Side-chain changes in an antibody Fv directed at a LuxR-family regulator

The starting design is an antibody Fv modelled against a largely helical surface of a LuxR-family transcriptional regulator. Every structure here is computed, and every gain, loss or unchanged result is an estimate rather than a measurement.

Target: MRRGDHAARAHDRRTGAMSAVTSAVTPREREIIGWMAQGKTAAEIGTILGISPITVNTHISNAKAKLGVFKETALVAAALRNGIIR

Starting design: VH: EVQLVESGGGLVQPGGSLRLSCAASGFTSNIDRMHWVRQAPGKGLEWVASINLYFGFTYYADSVKGRFTISADTSKNTAYLQMNSLRAEDTAVYYCARDNYRSPRPRGSVMEYWGQGTLVTVSS VL: DIQMTQSPSSLSASVGDRVTITCRASQSIDDALAWYQQKPGKAPKLLIYSASSLQSGVPSRFSGSRSGTDFTLTISSLQPEDFATYYCQQYFDTPYTFGQGTKVEIK

A model of the two together, with the target as the first chain:
């Protein structure tokens, strides 16, 4: 676990609208997923945020691992389902 | 001409409230982020809060979380910092800053534009 | 939270000197690091972003580099207008954090 969200809550994975895994998504990861959902590439997101595309991909990989998905489209879908982005 | 102008600073007693404004002009995009950064007298810079203008996501330093609220009115090109439950350690010059999104060449930058700062003094 | 340890806290140098200021991140931040210059009574000014990208209008005597979690700002030949306080800042993720600053003074 797990853990490490704002409340330091470590708990089982069956929860209401959000799991402990989804609460571990960082603010930067959330922002990047938001731009992915708008159709931006890693290069475009890097331009928006003032970071390299490599750094954008680091965040994407970390978010994919946290949400247990392997593809960017699945990452966006999981983030929408779990209310991480709207 | 790009410009950021802060206002709303002043003297307030502990436990009091103030609202800071950051009026932006000359910007053509709402995909940038706006930030508040403070500097206590004789001290270094401390990030306070940020807002992503496009998504409305807000972020806070632990020292102000629960007491301060960042917001923006994009129709007025203005960001705000509502400061409640003020403490002596909140005494600082408060700067607003804004990123600059550019086309892929050159890449966009972080906190490229800064206002002049507005002083908040929290004292009995 | 990501801590930025900046050194030295101050230094004295002469015009023409090569000046080096360092920041170390407490964890990997990749290239998400900026450098700012601040003169007394003024707002900070962005010099470098993305660890090594020179901001528009900043003289080429300023450069930034990275080795792992160690970041360096170099002024190749110090000019009179470069006497100021310098800050690093990580923006890999919030909370964003600054180094404590380095004051560059005339010797």

Numbering is sequential along each chain; binder residues carry VH or VL, and unprefixed residues belong to the target. VH Y54, VH F55, VH F57 and VH Y59 line the helix from P27 to Q38, where E31 pairs with VH R33 and VH N52. VH I31 and VH Y101 meet I48, and VH G108 forms a backbone hydrogen bond with T47. The VL loops surround R28 and extend across G50, I51, T55, T58 and H59.

1. VL D31W with VL Y49W is predicted to weaken binding. VL W31 only grazes S52 and T55, as the aspartate does, while the framework residue VL W49 settles against G50. The bond between VH G108 and T47 is lost, suggesting that the added bulk disturbs the fit elsewhere.

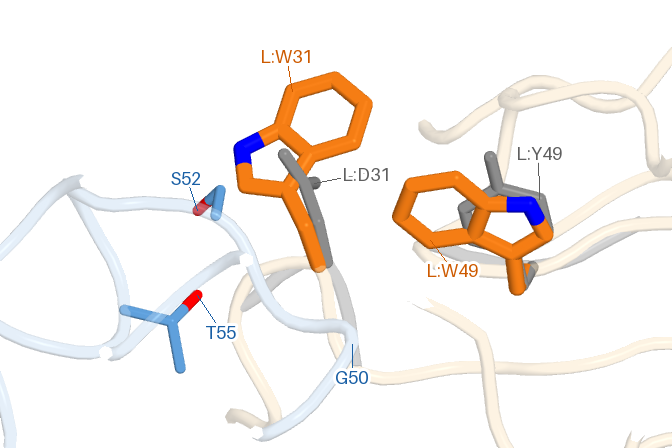
VL D31W and VL Y49W beside G50, S52 and T55, with old side chains gray, new ones orange and target residues blue. Dashes in these pictures mark polar contacts in a single prediction; only those that persist from model to model count as bonds in the text.

2. VH F55H and VH Y101F together are expected to hurt greatly. Beforehand, VH F55 covers G34, W35 and Q38, and VH Y101 rests against T47 and I48; afterwards, the Fv cannot be placed reliably. A smaller, polar ring may suit the W35 patch poorly, although the missing tyrosine hydroxyl could also matter.

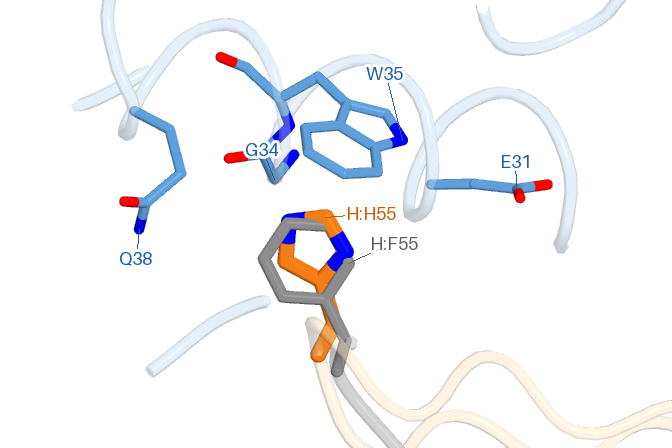
VH F55H with target E31, G34, W35 and Q38.

3. Combining VH R33E with VH R102N is predicted to impair binding. The charge reversal gains a salt bridge to R28, but faces a like charge at its former partner E31 and gives up contact with I48 and L49. VH position 102 has no stable contact in either form, so the loss of VH R33 is the likelier cause.

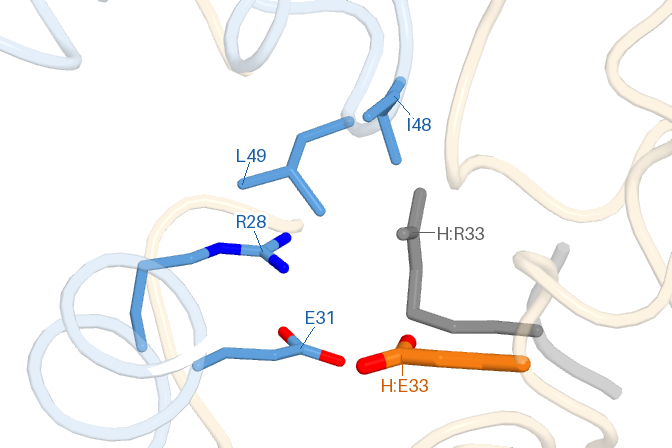
VH R33E among target R28, E31, I48 and L49.

4. VL D30W with VL Y91S is predicted to diminish binding sharply. VL D30 originally hydrogen-bonds to T58, while VL Y91 lies over G50 and I51 and bonds to the G50 backbone. No dependable arrangement emerges for this design. Serine is probably too short to replace the tyrosine, but the bulky tryptophan may contribute.

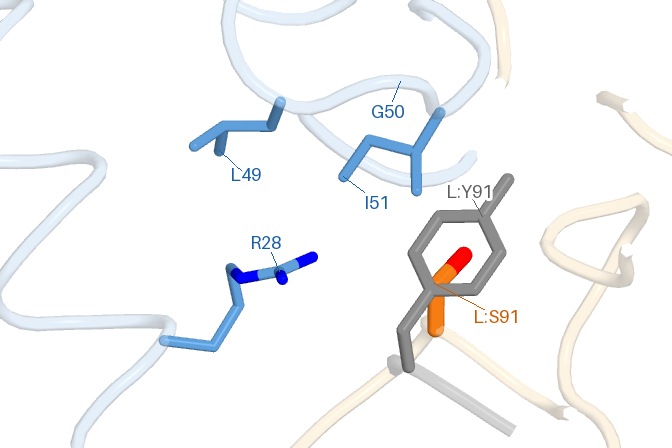
VL Y91S with target R28, L49, G50 and I51.

5. The design carrying VH N52K and VH S103I is predicted to bind far more weakly. VH N52 hydrogen-bonds to E31, whereas VH S103 has no persistent partner. Lysine complements E31 in charge but may be too long for this space, an idea left untested because the new complex is uncertain.

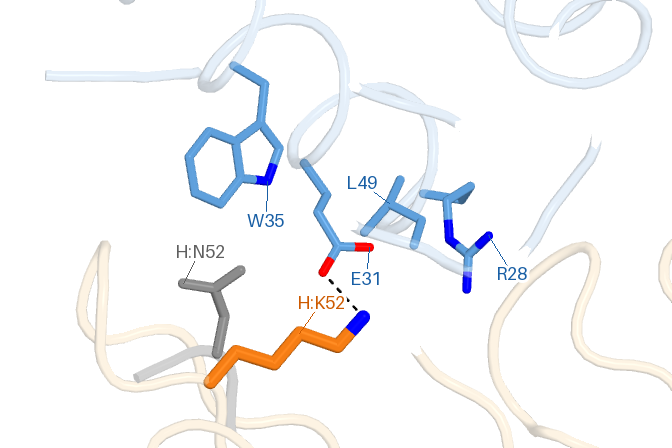
VH N52K near target R28, E31, W35 and L49.

6. VH F57L plus VL Y91L is expected to hurt. VH L57 keeps contact with R30 but loses E31. VL L91 retains its backbone bond to R28, yet loses the hydrogen bond to G50 and the packing against G50 and I51. At both sites leucine appears to lack the reach of an aromatic ring.

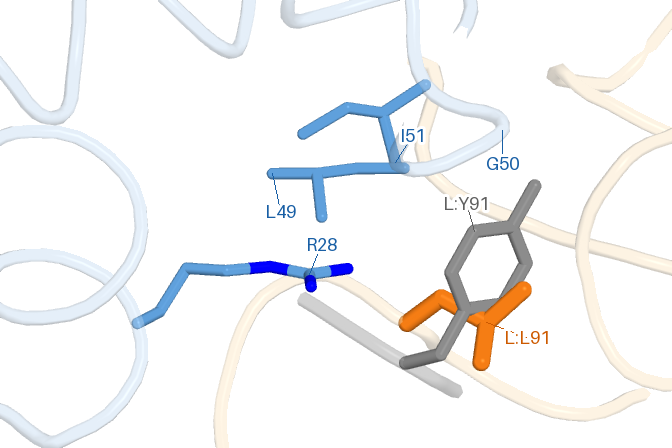
VL Y91L beside target R28, L49, G50 and I51.

7. VH F57P with VH R107M is predicted to impair binding severely. Proline removes the ring lying against R30 and E31 and may distort the loop, while VH R107 has only glancing contact with T47, I51 and S52. The resulting placement is too uncertain to show which change matters.

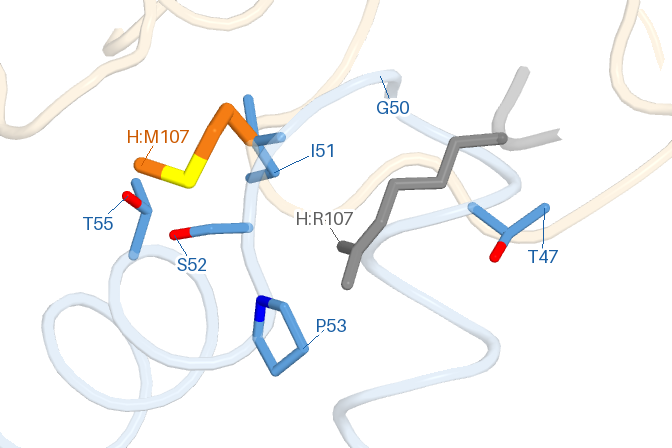
VH R107M, laid onto the earlier design's pose, near target T47, G50, I51 and S52.

8. VH F57W with VL F92Y is predicted to improve binding. VH W57 preserves contact with R30 and E31 and also reaches I85. VL Y92 stays against T55 and H59, though it loses T58 and a backbone bond to R28. The larger indole surface plausibly explains the gain, but neither change is tested alone. Both are carried forward in the best design so far.

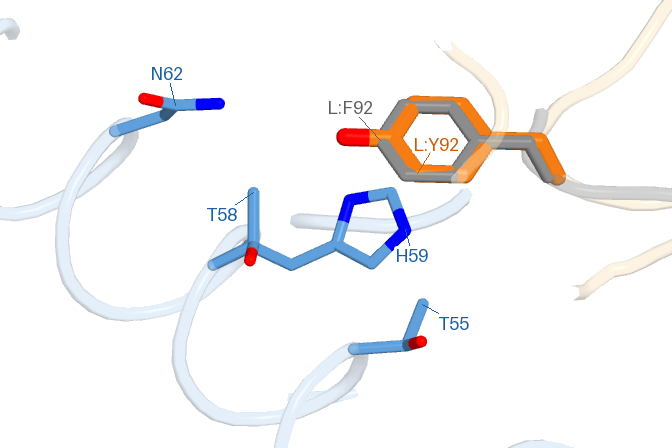
VL F92Y with target T55, T58, H59 and N62.

9. Introducing VH Y101M and VH G108Y is predicted to diminish binding. VH Y108 spreads over G46, T47 and the stretch from G50 to P53, but the glycine's backbone bond to T47 disappears, and VH M101 holds only I48. VH I31 also leaves W35 and I48, and VH N52 loses its bond to E31. The new packing seems to come at the expense of established contacts.

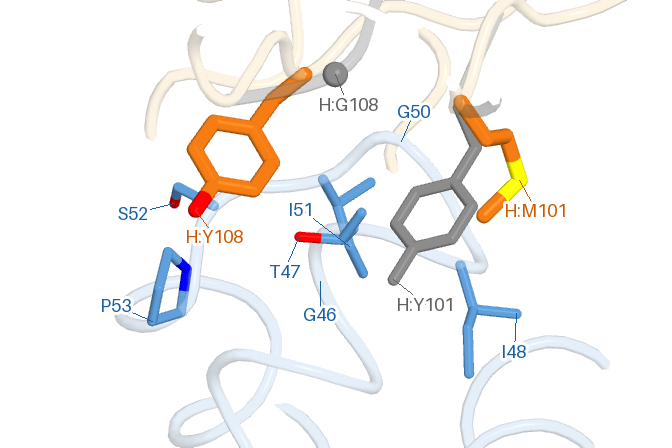
VH G108Y and VH Y101M, with the old binder laid onto the new pose, near target G46, T47, I48 and G50 to P53.

10. VL D30S with VL D93T is expected to make little difference. VL S30 hydrogen-bonds to T55 in place of T58, and VL T93 loses the aspartate's bonds to T26 and the R28 backbone. The salt bridge from VH R33 to E31 also goes. The contacts do not explain why these losses are tolerated, and neither change is kept.

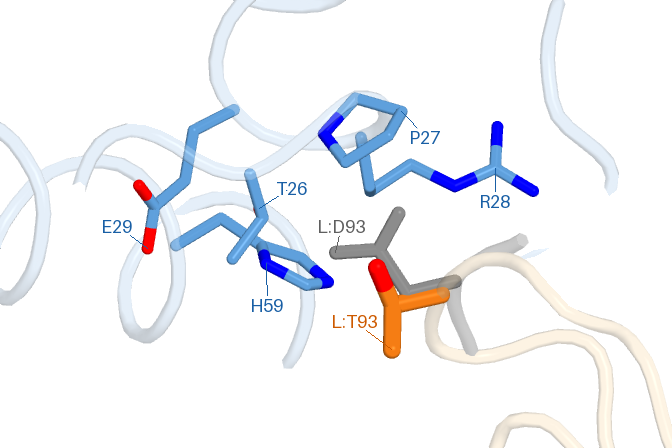
VL D93T beside target T26, P27, R28 and E29.

11. Together, VH Y101F and VH G108Y are predicted to weaken binding. VH F101 keeps I48 but loses T47, and VH Y108 now merely skims the surface, again without the backbone bond to T47. Glycine's small size or flexibility may be what lets this loop approach T47, although both designs containing VH Y108 also replace VH Y101.

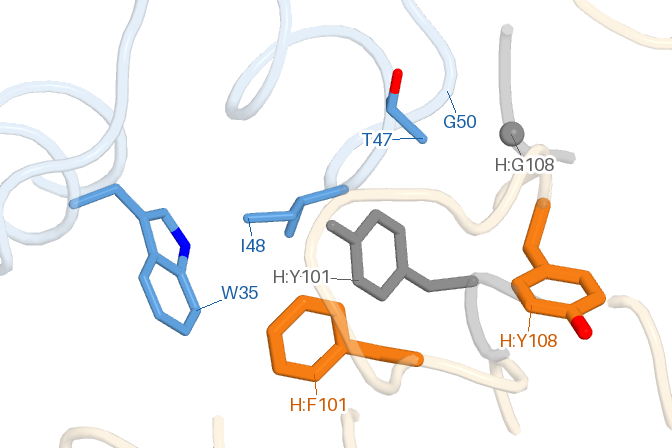
VH G108Y and VH Y101F with target W35, T47, I48 and G50.

12. VH F55L with VH G108H is expected to hurt badly. The pair removes both the ring over G34, W35 and Q38 and the glycine bonded to T47, leaving no trustworthy model of the complex. This agrees with earlier losses involving either position, without separating their effects.

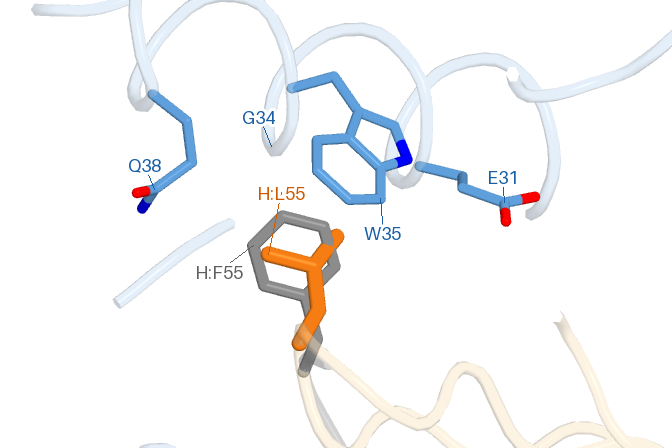
VH F55L near target E31, G34, W35 and Q38.

13. VH Y59R and VH R105G are predicted to weaken binding greatly. VH Y59 sits against P27, a typically favorable pairing of aromatic ring and proline, while VH R105 only brushes T47. Losing that pairing or loosening the loop with glycine could be responsible, but the new contacts cannot be established.

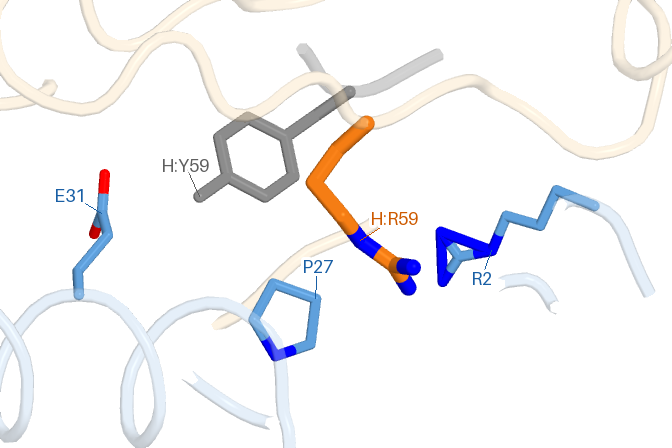
VH Y59R with target R2, P27 and E31.

14. VH P106K with VL D30H is predicted to boost binding substantially. VL H30 keeps the T55 contact and T58 hydrogen bond and adds packing against T58. VH K106, like the proline, hardly meets T47. Nearby, VL D31 gains contact with I51 and a bond to the S52 backbone, and the VH S103 backbone bonds to T47. Histidine may fit the threonines better, and removing proline may let the VH loop settle. Both changes join the best design so far.

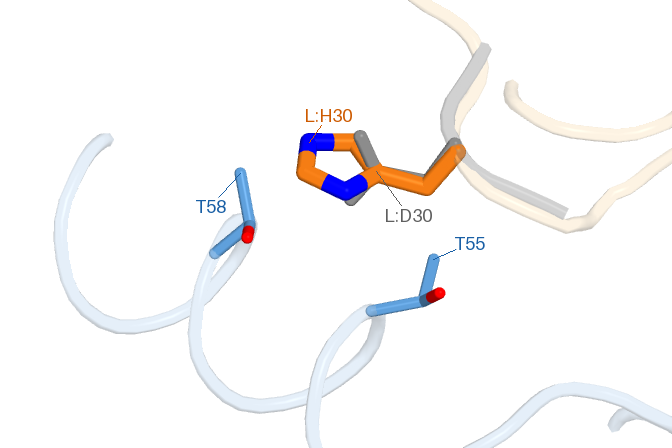
VL D30H beside target T55 and T58.

15. Pairing VH Y54E with VL D31S is predicted to impair binding heavily. VH Y54 lies against W35 and hydrogen-bonds to Q38, while VL D31 bonds to S52 and T55. The altered Fv finds no reliable position. Glutamate probably replaces the aromatic surface poorly, and serine may be unable to sustain the aspartate's network.

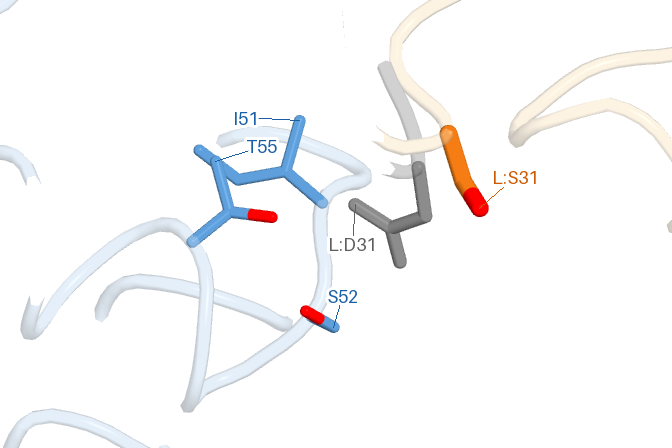
VL D31S with target I51, S52 and T55.

16. VH P104S with VL Y91F is predicted to diminish binding steeply. VL F91 keeps I51 and its backbone bond to R28 but, lacking the hydroxyl, loses G50. VH S104 gives up the proline's faint contact with E44 and T47. VH S103 also loses its bond to T47, and VL D31 its packing against I51 and S52; new hydrogen bonds elsewhere do not compensate. The hydroxyl, the proline's rigidity or both may be important.

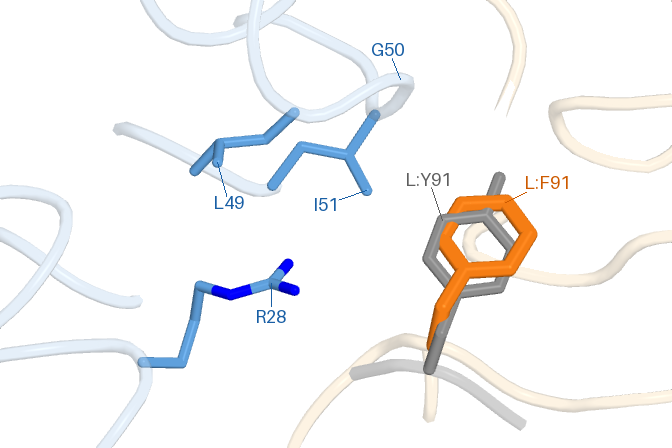
VL Y91F among target R28, L49, G50 and I51.

The best design overall is design 14, which carries VH F57W, VH P106K, VL D30H and VL F92Y. Its interface is modelled with confidence, and it is predicted to bind far more strongly than the starting design.

Final design: VH: EVQLVESGGGLVQPGGSLRLSCAASGFTSNIDRMHWVRQAPGKGLEWVASINLYFGWTYYADSVKGRFTISADTSKNTAYLQMNSLRAEDTAVYYCARDNYRSPRKRGSVMEYWGQGTLVTVSS VL: DIQMTQSPSSLSASVGDRVTITCRASQSIHDALAWYQQKPGKAPKLLIYSASSLQSGVPSRFSGSRSGTDFTLTISSLQPEDFATYYCQQYYDTPYTFGQGTKVEIK

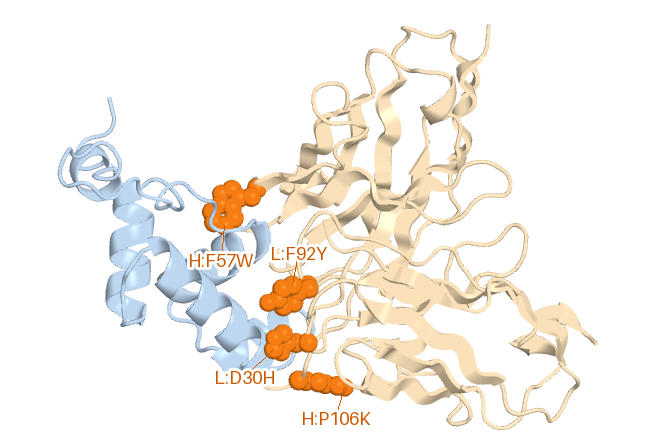
The whole final complex, with the target pale blue, the binder pale orange and side chains that differ from the start as orange spheres.

For this target, the predictions favor aromatic side chains along the helix from P27 to Q38: VH Y54 and VH F55 at W35, VH Y59 at P27, and VH W57 spanning R30, E31 and I85. They favor VH R33 and VH N52 as polar partners for E31, and VH Y101 with a small VH G108 around T47 and I48. In VL, they favor VL Y91, whose ring and hydroxyl engage G50, a carboxylate at VL D31 for S52 and T55, and the polar rings of VL H30 and VL Y92 along T55 to H59.

Designs fare worse when they shrink the interface aromatics or make them charged, reverse the charge of VH R33, put lysine at VH N52, or add bulk at VH G108 or VL D31. Because every change is made in a pair, these preferences for individual positions remain inferences.